The target is the pyruvate/ketoisovalerate oxidoreductase catalytic domain-containing protein from Thermanaeromonas.

Target sequence: MIELRFHGRYGQPVTPWAMAVATKALQQGRYVQVFENFGAFRSGAPMHTTVRISDNFIYTRSSNHTSPDIVVVLDNSLFGVTDVTRGLKPGGIVVAAGLQPEGLQALKDFRFISVPVPPGAGQEERKNALLEALADLGVIKRD

Starting minibinder sequence: GPEVEREFFLIPFKKGGKRKPGLSFVIKVKKGKLSPELYEKLKKEAEEILEEVLEEFEAAVAAEEAN

Modelled complex:
């Protein structure tokens, strides 16, 4: 079983991007769980969406225990305001687009992947770059 | 403010050689109370997300039938 946690802000397409991964895994004959956690409800508040993917039925309750293998950060401003690595497994992976995490000491215990994006890239280009990185990590199969 | 979890259920079905997803969601209030206005907003957003999941499945099935 692999567990991902997508971090973004309320009003951003956090769950739609997480759901795109889950839907691909489901189409490939795997089992998925998807659940969101909201903080105080306001525009721009930090939120996250968790995806679990397994070849076997997932018996773990969605809210009882979260320990992701991979964290995907959709808004780089979150590195300054929330602990995006909370519960990340030892040796786990942090993925972000177009960010070099110089001086972020909390990330030294984890593998960090900065996916290159062109300067001025829009959300769709950033989404595609992140989805390609997840495919490279073997989260979903390429066809 | 309230602490809320929203869970989506995407259940694979394979019946009569046809792949279909069972799609639903629940809203769980872990702390505080959820106003009716916020509940309806969260419900509508979840419904829109699941409509996109269904559209993607229907497109994938159509692409397989063309092969």
């Amino acid at each position: 079983m692999i567990e991902l946690r997508f971090h973004g802000r309320y009003g951003q397409p956090v769950t739609p991007w997480a759901m795109a991964v889950a839907t691909k895994a489901l189409q490939q004959g795997r089992y998925v769980q998807v659940f969101e956690n909201f903080g105080a409800f306001r525009s721009g508040a930090p939120m996250h969406t968790t995806v679990r993917i397994s070849d076997n039925f997932i018996y773990t309750r969605s809210s009882n225990h979260t320990s992701p293998d991979i964290v995907v950060v959709l808004d780089n401003s979150l590195f300054g305001v929330t602990d995006v690595t909370r519960g990340l497994k030892p040796g786990g992976i942090v993925v972000a687009a177009g960010l070099q995490p110089e001086g972020l000491q909390a990330l030294k215990d984890f593998r960090f992947i900065s996916v290159p994006v062109p300067p001025g890239a829009g959300q769709e280009e950033r989404k595609n770059a992140l989805l390609e990185a997840l495919a490279d990590l073997g989260v979903i199969k390429r066809d | 403010g309230p602490e809320v979890e929203r869970e989506f259920f995407l259940i694979p079905f394979k019946k009569g050689g046809k792949r279909k997803p069972g799609l639903s969601f629940v809203i769980k209030v872990k702390k505080g109370k959820l106003s009716p206005e916020l509940y309806e907003k969260l419900k509508k957003e979840a419904e829109e997300i699941l409509e996109e999941v269904l559209e993607e499945f229907e497109a994938a099935v159509a692409a397989e039938e063309a092969n």

All structures and binding effects described here are computed predictions, not laboratory measurements.

## Mutant 1: positions 6 and 45

The binder receives asparagine in place of Arg6 and lysine in place of Glu45. Its predicted grip loosens greatly, and the starting design remains the incumbent, the best so far. Arg6, on the binder's first strand, pairs backbones and forms a salt bridge with target Glu36, while also lying against target Phe38. Glu45, on the binder's helix, hydrogen-bonds to target Tyr10. The mutant cannot be placed reliably on the target. Losing the salt bridge is a plausible cause, but either swap could be responsible.

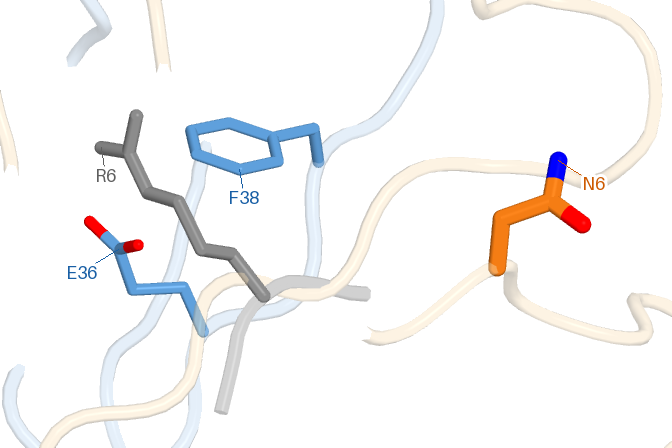
Asparagine (orange) in place of Arg6 (gray), overlaid on the earlier pose beside target Glu36 and Phe38 (blue). In every panel, a dashed line is a polar contact in that particular model; the discussion ignores those that don't recur across predictions.

## Mutant 2: position 21

Given valine in place of Pro21, the mutant is expected to surpass the incumbent in binding, and it takes over. Both residues only graze target Leu26 from the binder's second strand, and binder Glu45 loses its bond to target Tyr10, so contacts do not explain the gain. Valine generally suits a strand better than proline and may steady the fold.

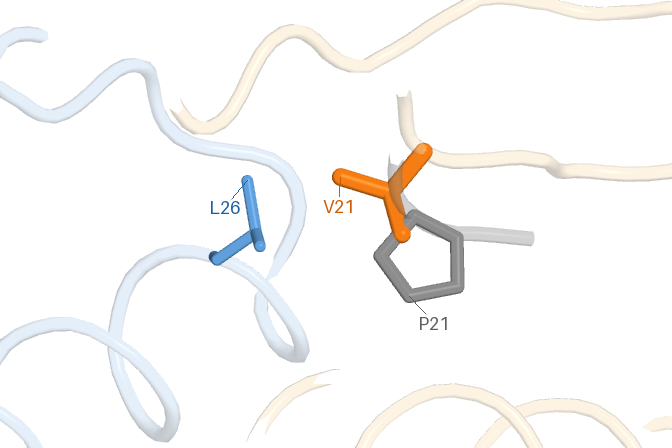
Valine in place of Pro21, near target Leu26.

## Mutant 3: positions 12, 53 and 57

The modelled effect of tyrosine in place of Pro12, aspartate in place of Val53 and tyrosine in place of Phe57 is severely detrimental, and none is kept. In the incumbent, Pro12 on the first strand meets target Leu26 and Tyr31, while the binder's helical Val53 and Phe57 cover target Met19 and Leu26, respectively. No dependable complex emerges, perhaps because this hydrophobic patch tolerates added charge or bulk poorly.

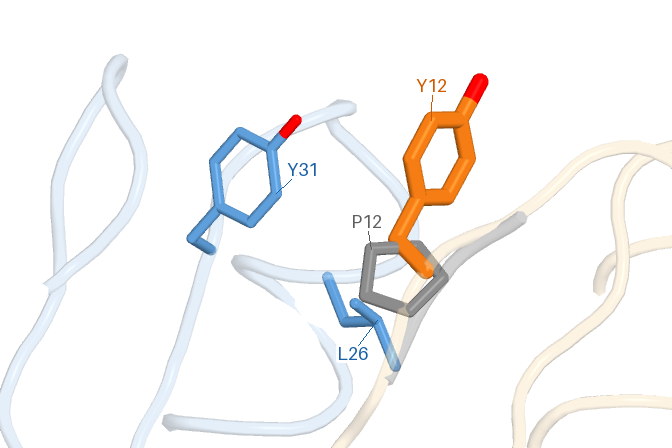
Tyrosine in place of Pro12, with target Leu26 and Tyr31.

## Mutant 4: position 7

The binder takes leucine in place of Glu7. Its predicted grip is about the same, so the incumbent stays. Leucine gives up a hydrogen bond to target Ser62 but still rests against target Phe35, suggesting that this first-strand position can do without the bond.

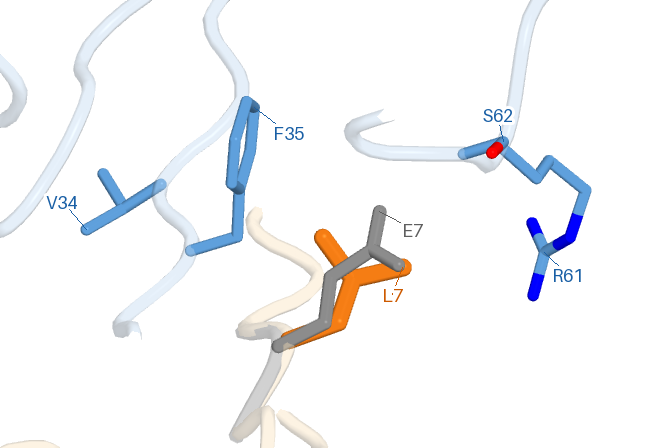
Leucine in place of Glu7, with target Phe35 and Ser62.

## Mutant 5: positions 6, 41 and 45

Given lysine in place of Arg6, methionine in place of Lys41 and isoleucine in place of Glu45, the mutant is expected to fall far short of the incumbent. It finds no convincing bound position. Lysine keeps the charge facing target Glu36 but lacks arginine's flat guanidinium group, and methionine cannot reproduce binder Lys41's hydrogen bond to target Tyr10, which binder Glu45 only brushes. The swaps' contributions cannot be separated.

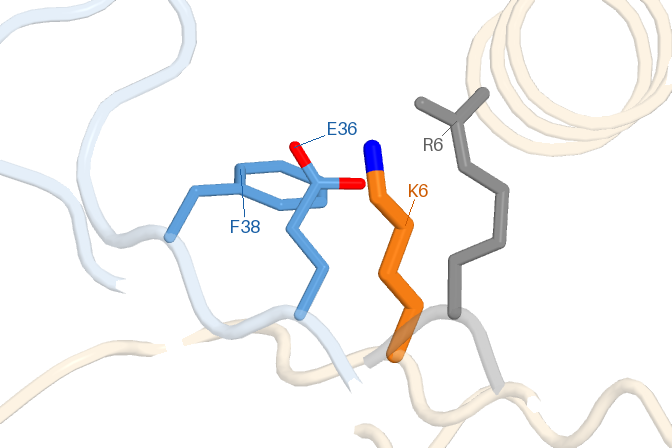
Lysine in place of Arg6, with target Glu36 and Phe38.

## Mutant 6: positions 42, 56 and 60

The computed effect of valine in place of Leu42, proline in place of Glu56 and glycine in place of Ala60 is detrimental, and the incumbent stands. Binder Val42 still reaches target Phe38 and Phe41, but position 56 loses its packing against target Thr23, and position 60 scarcely reaches target Gln27. Proline and glycine may also destabilize the helix that carries all three swaps.

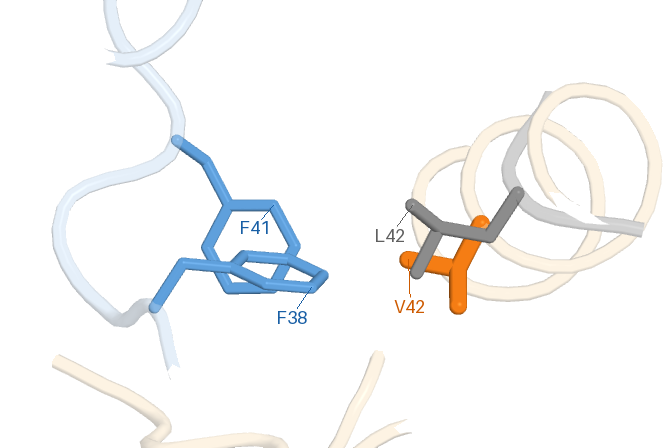
Valine in place of Leu42, with target Phe38 and Phe41.

## Mutant 7: positions 4 and 8

The binder receives isoleucine in place of both Val4 and Phe8. Its predicted grip tightens, making this the new incumbent. Position 4 keeps target Phe41 but loses its packing and backbone bond with target Phe38. Position 8 keeps its backbone bond to target Val34 while surrendering its packing, including that against target Thr15 and Met19.

The gains lie farther along the first strand: binder Phe9 meets target Gln33, binder Leu10 pairs backbones with target Val32, and binder Ile11 meets target Tyr31. Together, the swaps may let this stretch settle more closely along the target's strand.

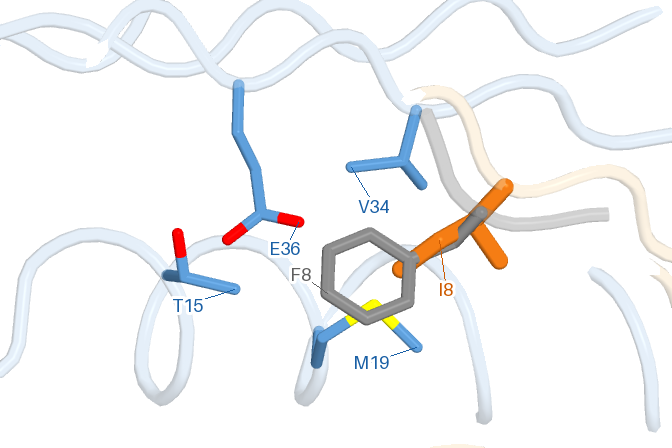
Isoleucine in place of Phe8, with target Thr15, Met19, Val34 and Glu36.

## Mutant 8: position 26

Given glutamate in place of Val26, the mutant is expected to fall short of the incumbent. This second-strand position, previously without a lasting target contact, gains a salt bridge to target Arg61. However, the contacts just acquired by binder Phe9, Leu10 and Ile11 disappear, which apparently outweighs the new bridge.

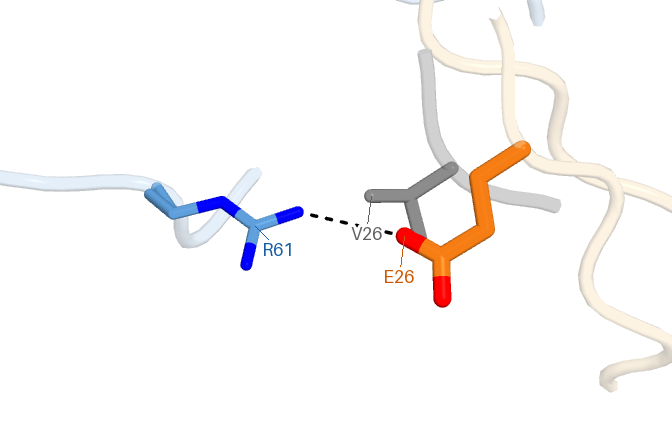
Glutamate in place of Val26, with target Arg61.

## Mutant 9: positions 5, 12 and 57

The predicted effect of histidine in place of Glu5, tyrosine in place of Pro12 and tryptophan in place of Phe57 is strongly unfavorable, and the swaps are dropped. In the incumbent, Glu5 hydrogen-bonds to target Ser63, Pro12 nestles against target Leu26 and Gly29 through Tyr31, and Phe57 covers target Leu26 and Gln27. No reliable complex is obtained. Tyrosine at position 12 also appears in mutant 3, so crowding there is possible but unproven.

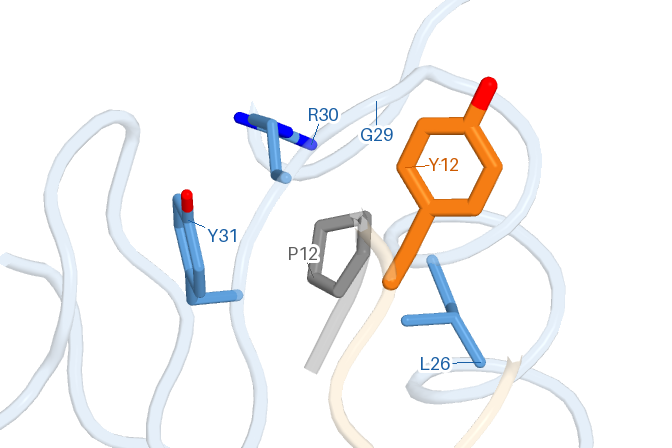
Tyrosine in place of Pro12, with target Leu26, Gly29, Arg30 and Tyr31.

## Mutant 10: positions 9 and 10

The binder takes methionine in place of Phe9 and glutamine in place of Leu10. Its modelled grip weakens sharply, and the incumbent stays. Binder Phe9 normally lies against target Gln33 and Arg61, and binder Leu10 against target Leu26 and Val32. The mutant's placement is uncertain. Polar glutamine probably suits the latter, hydrophobic pair badly, though losing the aromatic ring may also matter.

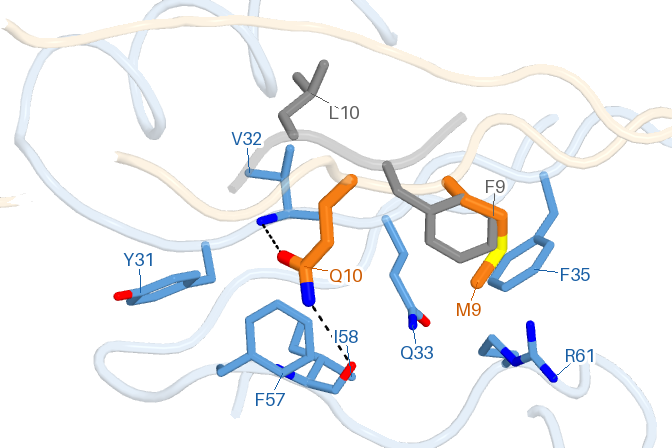
Methionine in place of Phe9 and glutamine in place of Leu10, with target Val32, Gln33, Phe35 and Arg61.

## Mutant 11: positions 2 and 38

Given asparagine in place of Pro2 and alanine in place of Leu38, the mutant is expected to bind less well than the incumbent. Position 2, in a loop, only skims the target either way, and helical position 38 still touches target Phe41. The harm may be indirect, since binder residues 9 to 11 lose the same contacts as in mutant 8.

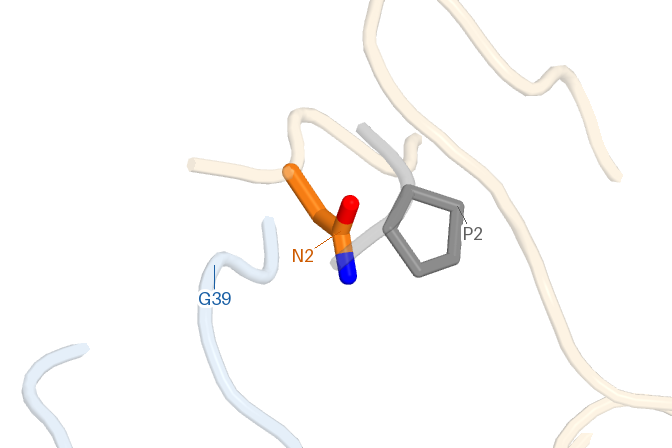
Asparagine in place of Pro2, near target Gly39.

## Mutant 12: positions 5, 19 and 56

The computed effect of tyrosine in place of Glu5, glutamine in place of Arg19 and histidine in place of Glu56 is highly detrimental, so none is kept. Position 5 trades target Phe35 and Ser63 for Asn37, and position 56 leaves target Thr23. Arg19, on the binder's second strand, hydrogen-bonds to the backbone of target Gln27, whereas glutamine here makes no lasting contact. Binder Leu10 and Ile11 also lose contacts, leaving several possible causes.

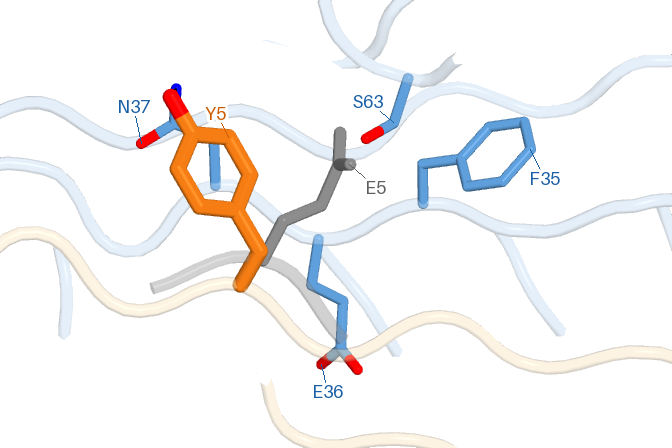
Tyrosine in place of Glu5, with target Phe35, Asn37 and Ser63.

## Mutant 13: positions 19 and 38

The binder receives phenylalanine in place of Arg19 and valine in place of Leu38. Its predicted grip loosens greatly, and the incumbent stands. Valine still meets target Phe41, but phenylalanine's side chain cannot hydrogen-bond to target Gln27 and merely brushes target Leu26. Binder Leu10 and Ile11 lose contacts again, casting suspicion on position 19.

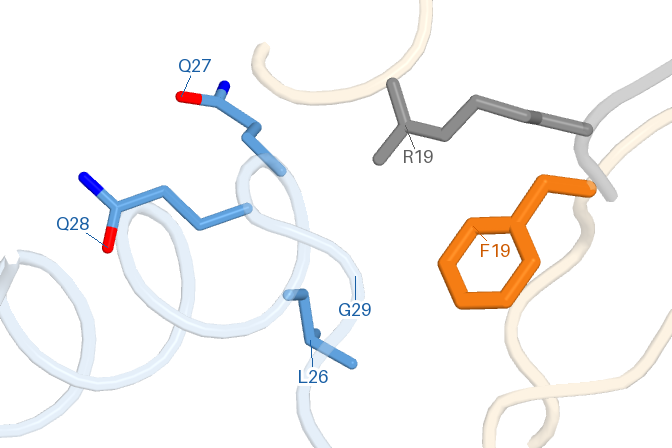
Phenylalanine in place of Arg19, with target Leu26 through Gly29.

## Mutant 14: position 19

Given only glutamine in place of Arg19, the mutant is expected to fall far short of the incumbent. Glutamine bonds to the backbone of target Leu26 instead of Gln27. Binder Leu10 loses its pairing with target Val32, and binder Ile11 leaves target Tyr31 and the target's own Phe57. This swap alone thus reproduces losses seen in mutants 12 and 13. Arginine's long, charged side chain probably anchors this end of the interface at the tip of the target's helix.

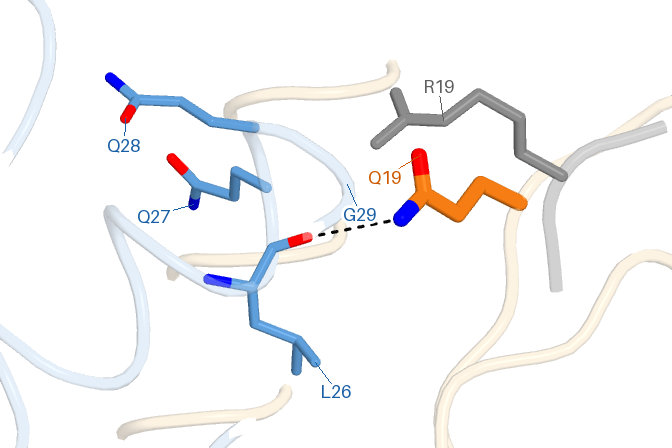
Glutamine in place of Arg19, with target Leu26 through Gly29.

## Mutant 15: position 14

The modelled effect of glutamate in place of Lys14 is severely detrimental, so lysine stays. Neither residue makes a steady target contact from this first-strand position, and binder Pro2 even gains packing against target Phe41. The contacts do not explain the result.

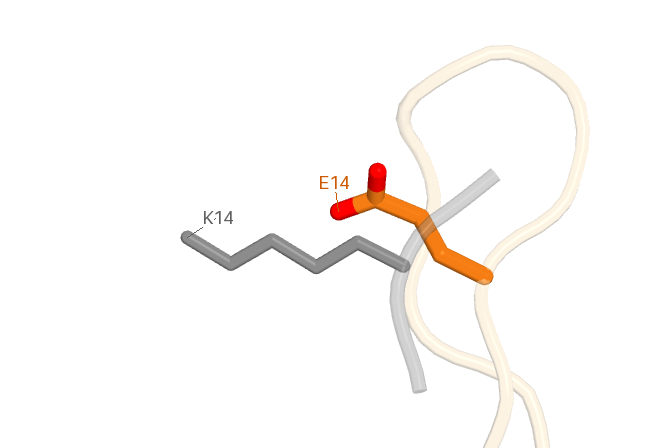
Glutamate in place of Lys14, with no target residue near enough to draw.

## Mutant 16: positions 7, 22 and 44

The binder takes glutamine in place of Glu7, aspartate in place of Gly22 and glutamate in place of Lys44. Its predicted grip tightens, and it becomes the incumbent. Position 7 still rests against target Phe35, while positions 22, on the second strand, and 44, on the helix, remain without steady target contacts. Binder Glu5 gains packing against target Asn37, but that explains little, and no single swap can be credited.

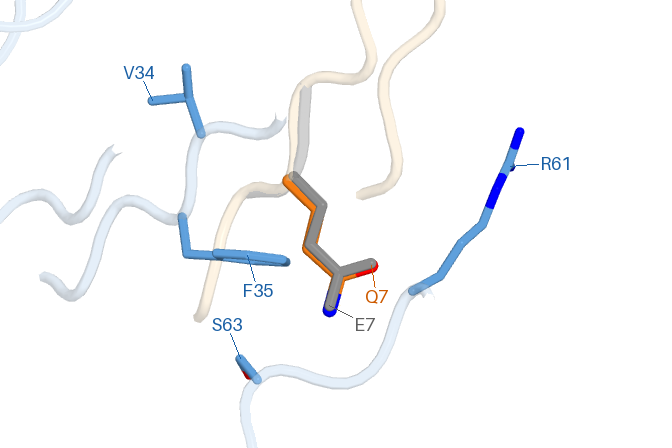
Glutamine in place of Glu7, with target Val34, Phe35, Arg61 and Ser63.

## What the predictions favor

Mutant 16 is the best design overall, with a confidently modelled interface and far better predicted binding than the start. It carries Ile4, Gln7, Ile8, Val21, Asp22 and Glu44.

Final sequence: GPEIERQIFLIPFKKGGKRKVDLSFVIKVKKGKLSPELYEKLKEEAEEILEEVLEEFEAAVAAEEAN

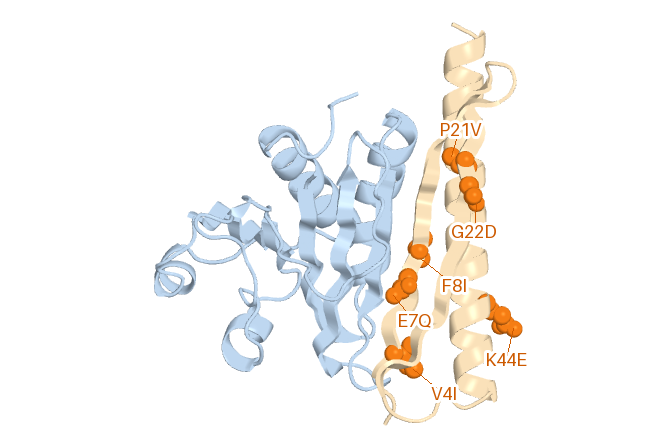
The final complex, with the target pale blue, the binder pale orange and side chains that differ from the start as orange spheres.

The predictions favor a binder strand whose positions 6, 8 and 10 pair backbones with target Glu36, Val34 and Val32. Along it, they favor isoleucines at 4 and 8, tested together, and retain arginine at 6 for the salt bridge, an aromatic ring at 9, hydrophobic residues at 10 and 11, and compact proline at 12, although these preferences rest on contacts or combined swaps. Position 7 is tolerant. Single swaps support arginine at 19, reaching the backbone of target Gln27, valine at 21 and, for unexplained reasons, lysine at 14.

On the binder's helix, the favored design places hydrophobic residues at 38, 42, 49 and 57 to cover the target's Phe38 and Phe41 and its Met19 and Leu26, with a hydrogen-bond donor at 41 for target Tyr10. The predictions argue against polar residues on these hydrophobic patches, helix-breaking swaps, and new contacts gained at the expense of the pairing around target Val32.